The starting design is a nanobody directed at an ArsC/Spx/MgsR family protein from Saccharicrinis aurantiacus.

Target sequence: MKVIFFEKPGCINNTKQKALLAEHNVEVEAKSLLTEQWTKESLRPFFGNLPINKWFNSTAPSIKNGNIKPSDFDEESAIEVMLKEPLLIRRPLMIIDGHRVCGFDHPKVQKLINNIDTSELLVCPQQNNKCD

Starting nanobody: QVQLVESGGGLVQAGGSLRLSCAASGRTFRIIAMGWFRQAPGKERESVAAITWRRGGTHYADSVKGRFTISRDNSKNTVYLQMNSLKPEDTAVYYCAAMVRSESDPDTEKEYWGQGTQVTVSS

Predicted complex (target, then binder):
């Protein structure tokens, strides 16, 4: 299985994530999020229904120094600032079976690195018949 | 906290080999992954190789595949980089890095970096 993985080159967290995917037999086509030619149309789908504050990389220099506050943005202005400053974009962005997702914690990504058969999507914490 | 100490850098002729080591020490931490990164003068730092701690999954930069091998010794909290067939382009400061999770905050991963070790490959 092959995925597209938009990263910050040299980021240990993104590098660890690629190693995790590889140990689960996921082939990764890595791309630099920082040099990708983003447009409003190409970037927006990755965020889906996430709240706008979850679109931002909280460790970005502009956010850490207080120049950018995610709470100040609506959908259009968030995308516009991210096109100008891609370090603001939460990483990784991925394409999995044609689905665009944001964050390694996304359910589709977590499914790839879970050793449980993907057909067992209804694993319940209660371990009883309610999931049937 | 966690301390990372690199060793094994130095001067070597092209075609030669070096082995880097990096030991992690500290209290109450669990290593999730470790890796090697490098920065040449005037360039951005880049990933070289990484290894996941529990299962040993690896990732390599395309420029080093087939020449470099990352490995780990879980009992010593140590990661290694065997560098073979070295080229002048491999000249850089090599940094060890680790992603760890503490027992007191098991949902948060933290990254730590070593101070770096110089590798110089002469032609």
């Amino acid at each position: 299985m092959k995925v597209i993985f938009f990263e910050k080159p040299g980021c240990i967290n993104n590098t660890k994530q690629k190693a995790l995917l590889a140990e689960h037999n996921v082939e990764v086509e890595a791309k630099s999020l920082l040099t990708e030619q983003w447009t409003k149309e190409s970037l927006r789908p990755f965020f889906g229904n996430l709240p706008i504050n979850k679109w931002f990389n909280s460790t970005a220099p502009s956010i850490k120094n207080g120049n950018i506050k995610p709470s100040d943005f609506d959908e259009e202005s968030a995308i516009e600032v991210m096109l100008k400053e891609p370090l603001l974009i939460r990483r990784p962005l991925m394409i999995i079976d044609g689905h665009r997702v944001c964050g390694f914690d996304h359910p589709k990504v977590q499914k790839l690195i879970n050793n449980i058969d993907t057909s067992e999507l209804l694993v319940c914490p209660q371990q009883n018949n309610k999931c049937d | 906290q966690v301390q990372l100490v690199e060793s094994g850098g130095g001067l070597v002729q092209a075609g030669g080999s070096l082995r880097l080591s990096c030991a992690a020490s500290g209290r109450t931490f669990r290593i999730i992954a470790m890796g090697w990164f490098r920065q040449a003068p005037g360039k951005e730092r880049e990933s070289v190789a990484a290894i996941t701690w529990r299962r040993g999954g690896t990732h390599y930069a395309d420029s080093v595949k087939g020449r470099f091998t990352i490995s780990r010794d879980n009992s010593k909290n140590t990661v290694y980089l065997q560098m073979n067939s070295l080229k002048p382009e491999d000249t850089a400061v090599y940094y060890c890095a680790a992603m760890v999770r503490s027992e007191s905050d098991p949902d948060t991963e933290k990254e730590y970096w070593g101070q770096g070790t110089q590798v110089t490959v002469s032609s």

Residues are numbered sequentially along each chain, not by an antibody scheme. All structures and binding effects here are computed and would need experiments to confirm them.

The nanobody sits against a short helical stretch of the target and the loop leading into it. At one end, framework residues Phe37 and Trp113 join Ala97, Met99 and Glu111 of CDR3 around the target's Ile12. In the middle, the binder's Ala33 and Ser47 touch target Lys16 and Thr15 respectively, and its Glu109 forms a salt bridge with Lys16. At the other end, CDR2 covers the target's Lys18, Ala19, Leu20 and Glu23.

The first variant changes glycine 57 to arginine in CDR2, and the calculation strongly disfavors it. Gly57 only grazes target Ala19 and Glu23, and with arginine no reliable pose emerges. Although a positive charge near Glu23 looks attractive, the loop may need glycine's small size or backbone freedom.

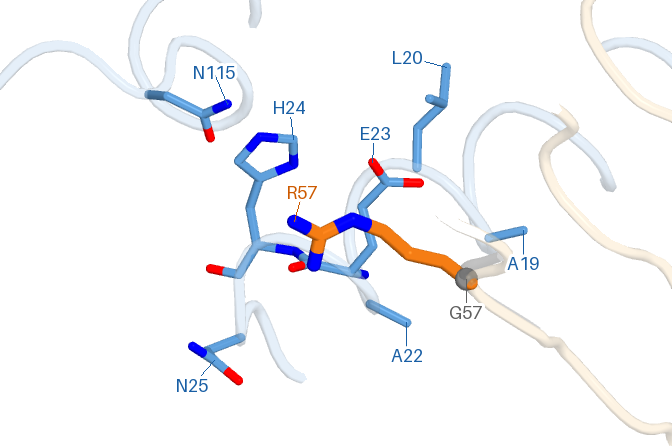
Glycine 57 to arginine, overlaid on the earlier pose near Ala19 and Glu23, with the old residue gray, the new one orange and target residues blue. Throughout, dashed lines are the polar contacts of just the one model drawn; the text goes by what most predictions agree on, which may be fewer bonds.

Alanine 97 to tyrosine, in CDR3, is expected to hurt badly. The alanine's methyl group rests against target Ile12, whereas the tyrosine variant cannot be placed with confidence. An aromatic ring probably needs more room than this corner offers.

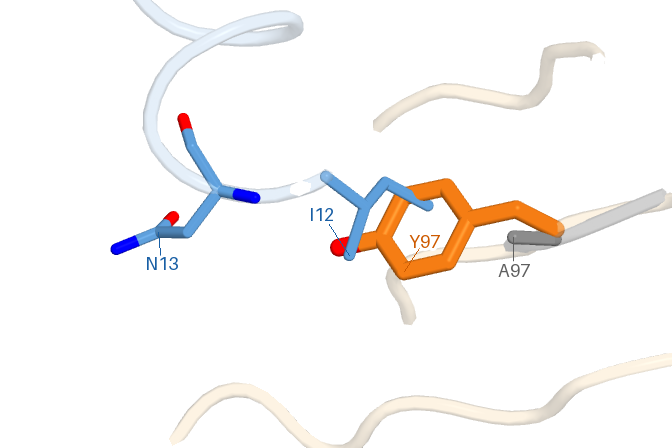
Alanine 97 to tyrosine, overlaid on the earlier pose beside Ile12 and Asn13.

Changing threonine 52 to glutamate in CDR2 is heavily disfavored. Thr52 lies against target Ala19 and Leu20 and hydrogen bonds to Glu23. The variant has no dependable pose, plausibly because it brings a negative charge to a nonpolar patch beside another carboxylate.

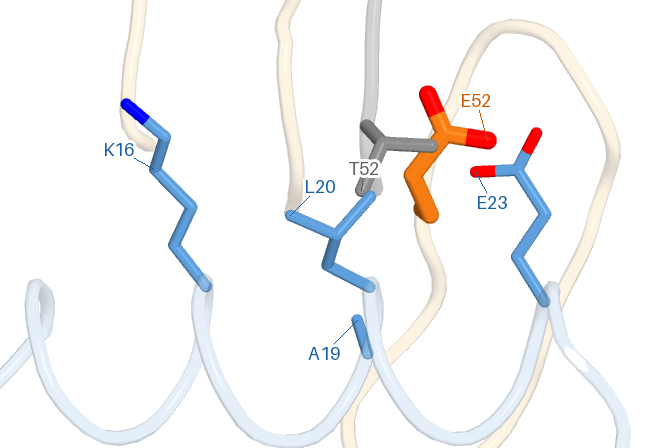
Threonine 52 to glutamate, with Lys16, Ala19, Leu20 and Glu23.

Threonine 58 to isoleucine, also in CDR2, is favored by the calculation and becomes the running best. Both residues merely brush target Ala19 and Ala22, so the contacts do not explain the gain.

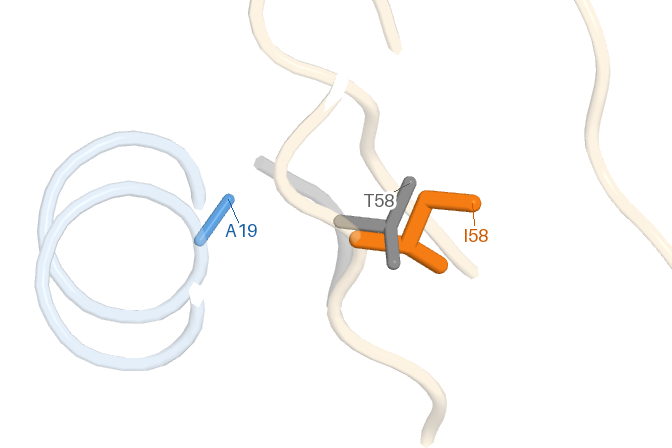
Threonine 58 to isoleucine, near Ala19.

On that background, alanine 50 to isoleucine is expected to help, and it too is carried forward. Ala50, in CDR2, scarcely reaches target Thr15 and Ala19, while Ile50 packs against Thr15 and Lys16. The larger side chain likely fills a gap, meeting the nonpolar parts of these polar residues.

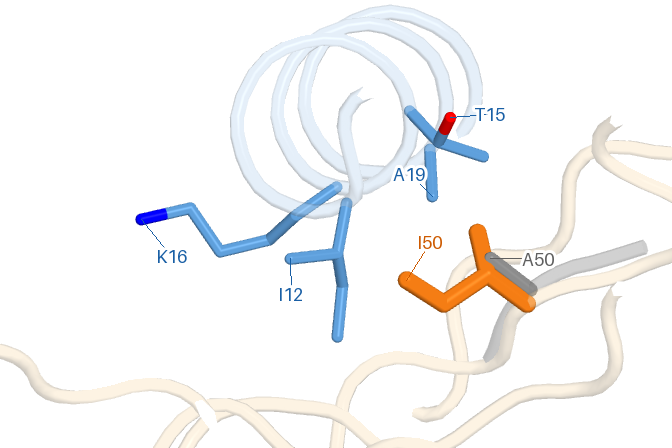
Alanine 50 to isoleucine, with Ile12, Thr15, Lys16 and Ala19.

The calculation strongly disfavors methionine 99 to phenylalanine. Met99 fits against target Ile12, Asn13 and Lys16, and replacing it leaves the pose uncertain. A flexible chain can presumably follow this surface where a rigid ring cannot.

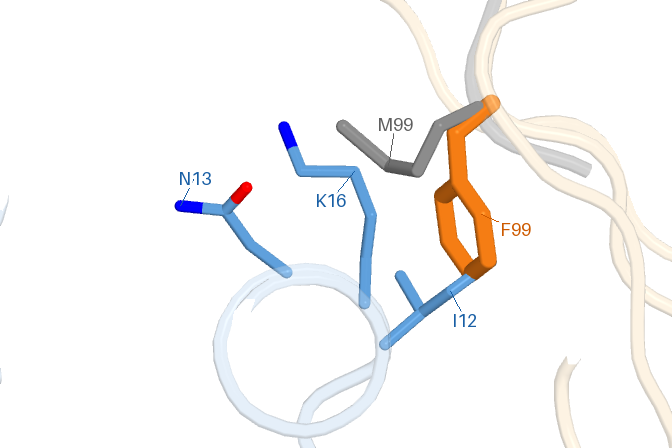
Methionine 99 to phenylalanine, overlaid on the earlier pose among Ile12, Asn13 and Lys16.

Alanine 97 to valine is expected to hurt substantially. In the running best, Ala97 only skims target Ile12. Valine packs against it, but the binder's Phe37 and Ser47 lose their contact with target Thr15. Together with the tyrosine result, this suggests that extra bulk here keeps the target from seating against the framework.

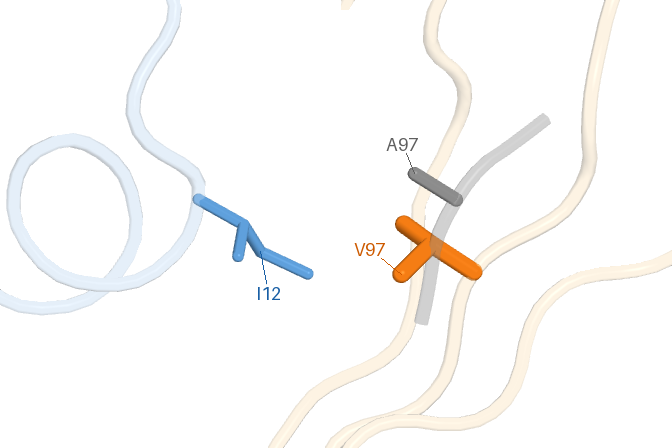
Alanine 97 to valine, beside Ile12.

Arginine 101 to tryptophan, in CDR3, is sharply disfavored. The arginine makes no lasting contact with the target, yet the variant yields no trustworthy pose. No lost contact accounts for this, though the loop's shape may be affected.

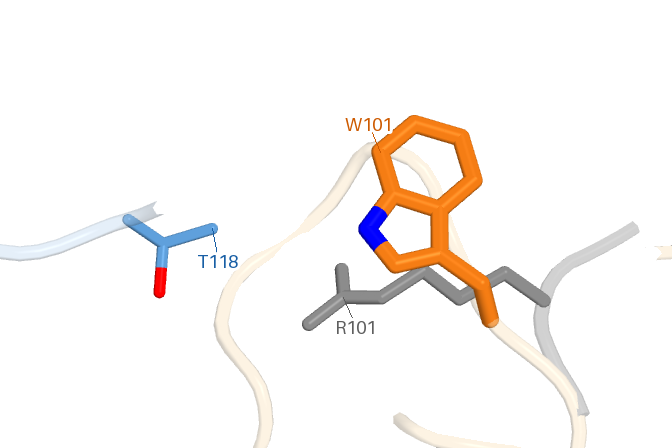
Arginine 101 to tryptophan, overlaid on the earlier pose near Thr118.

The next variant combines arginine 55 to leucine, histidine 59 to tryptophan and serine 104 to glycine. The calculation favors it, and all three mutations enter the running best. Leu55 leans on target Glu23, as the arginine does in the preceding design, and position 104 stays clear of the target. Trp59 keeps the histidine's contacts with target Lys18 and Ala19 and also reaches Thr15, which gains a hydrogen bond from the binder's Ser47. Wider coverage of the helix is a plausible explanation, but no single mutation can take the credit.

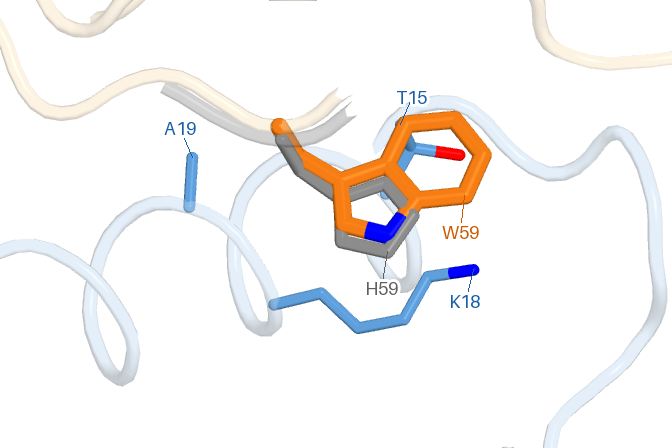
Histidine 59 to tryptophan, with Thr15, Lys18 and Ala19.

Glutamate 111 to methionine is expected to do considerable harm. Glu111 packs against target Ile12, whereas Met111 meets Lys16 in a different pose. Methionine might seem the better partner for isoleucine, but the glutamate may help hold the binder's orientation.

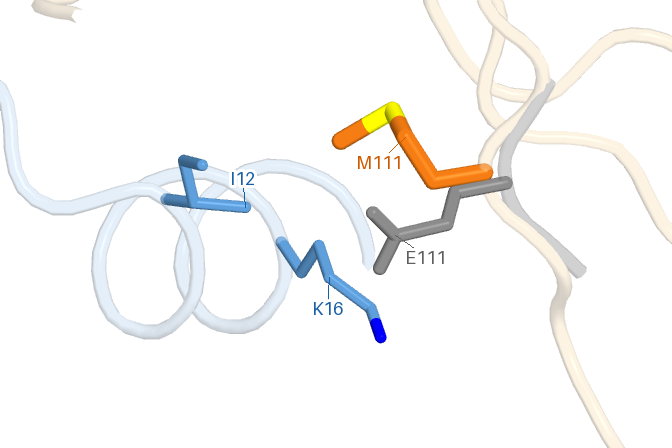
Glutamate 111 to methionine near Ile12 and Lys16, with the old binder overlaid on the new pose.

Isoleucine 50 to valine, glycine 56 to leucine and isoleucine 58 to leucine are together disfavored. Val50 retains target Thr15 but no longer reaches Lys16, while positions 56 and 58 remain at the fringe of the interface. The shorter side chain at 50 may be responsible, although losing a loop glycine could also matter.

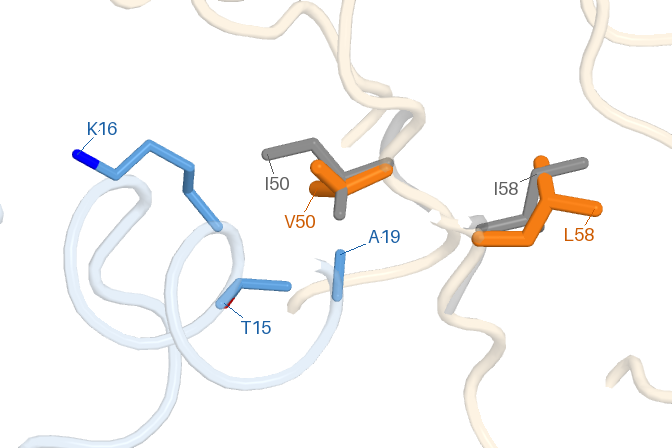
Isoleucine 50 to valine and isoleucine 58 to leucine near Thr15, Lys16 and Ala19, with the old binder overlaid on the new pose.

Arginine 54 to lysine is essentially neutral in the calculation and is not kept. This CDR2 arginine has no persistent target contact, and lysine preserves its charge while only grazing target Asp117.

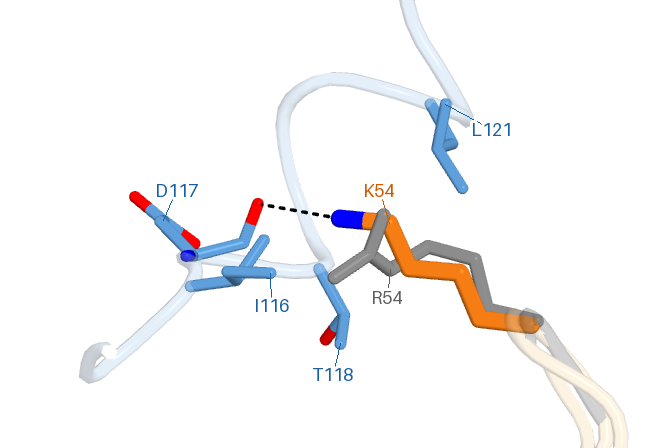
Arginine 54 to lysine near Asp117 and Thr118, with the old binder overlaid on the new pose.

Reverting isoleucine 58 to threonine is expected to make little difference, and Ile58 stays. Either residue makes only glancing contact with target Ala19 and Ala22. The earlier benefit of isoleucine is thus not evident in this background.

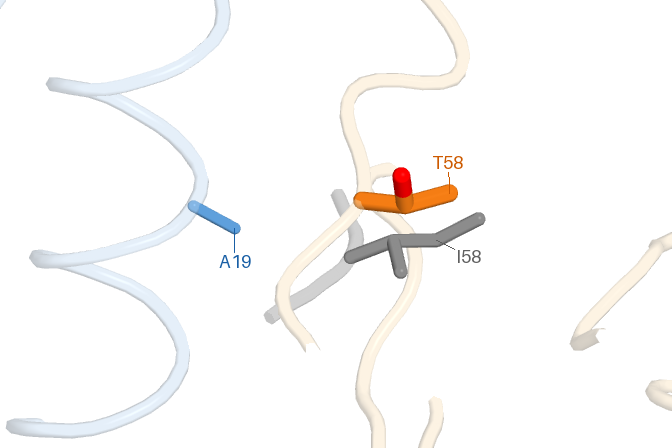
Isoleucine 58 to threonine, near Ala19.

Combining isoleucine 50 to alanine, isoleucine 58 to threonine and tryptophan 59 to histidine is strongly disfavored. Ala50 loses target Lys16. His59 gains a hydrogen bond to Lys18 but gives up Thr15, and the bond from binder Ser47 to Thr15 disappears. Since the change at 58 is neutral alone, the loss probably comes from 50, 59 or both.

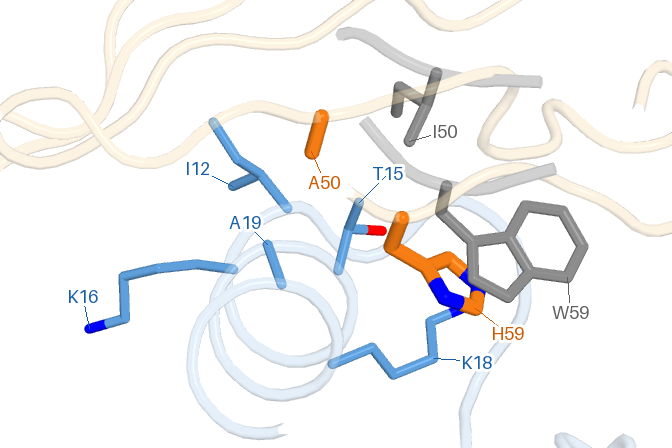
Tryptophan 59 to histidine and isoleucine 50 to alanine, with Thr15, Lys16, Lys18 and Ala19.

Threonine 52 to isoleucine leaves the prediction about level, and the running best stands. Isoleucine keeps target Ala19 and Leu20 and adds Lys16, but the hydrogen bond to Glu23 goes, as does binder Met99's contact with Lys16. These changes may cancel, and they suggest that glutamate's problem here is more than a missing hydrogen bond.

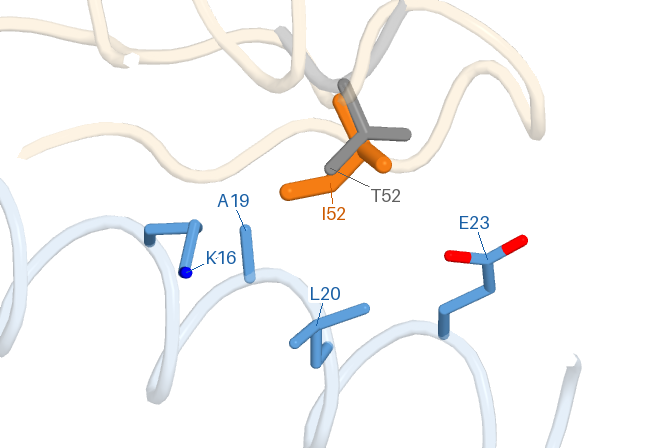
Threonine 52 to isoleucine near Lys16, Ala19, Leu20 and Glu23, with the old binder overlaid on the new pose.

The best design overall carries Ile50, Leu55, Ile58, Trp59 and Gly104. The calculation favors it over the start by a wide margin and models its interface confidently.

Final nanobody: QVQLVESGGGLVQAGGSLRLSCAASGRTFRIIAMGWFRQAPGKERESVAIITWRLGGIWYADSVKGRFTISRDNSKNTVYLQMNSLKPEDTAVYYCAAMVRSEGDPDTEKEYWGQGTQVTVSS

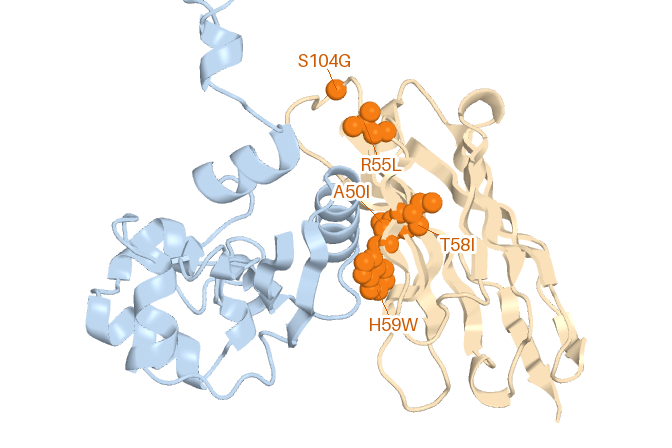
The final complex, with the target pale blue, the binder pale orange and side chains that differ from the start as orange spheres.

The predictions favor a binder that surrounds target Ile12 with Phe37, Trp113, a flexible Met99 and Glu111, while keeping position 97 small. Along the helix they favor broad nonpolar packing, with isoleucine at 50 against Thr15 and Lys16 and, less cleanly isolated, tryptophan at 59 over Thr15, Lys18 and Ala19. The favored design also pairs Glu109 with target Lys16, Ser47 with Thr15, and Thr52 and the Gly57 backbone with Glu23.

Position 52 accepts an uncharged, branched side chain, and 54 and 58 tolerate some variation. The changes predicted to be worth avoiding are glutamate at 52, arginine at 57, added bulk at 97, phenylalanine at 99, tryptophan at 101 and methionine at 111.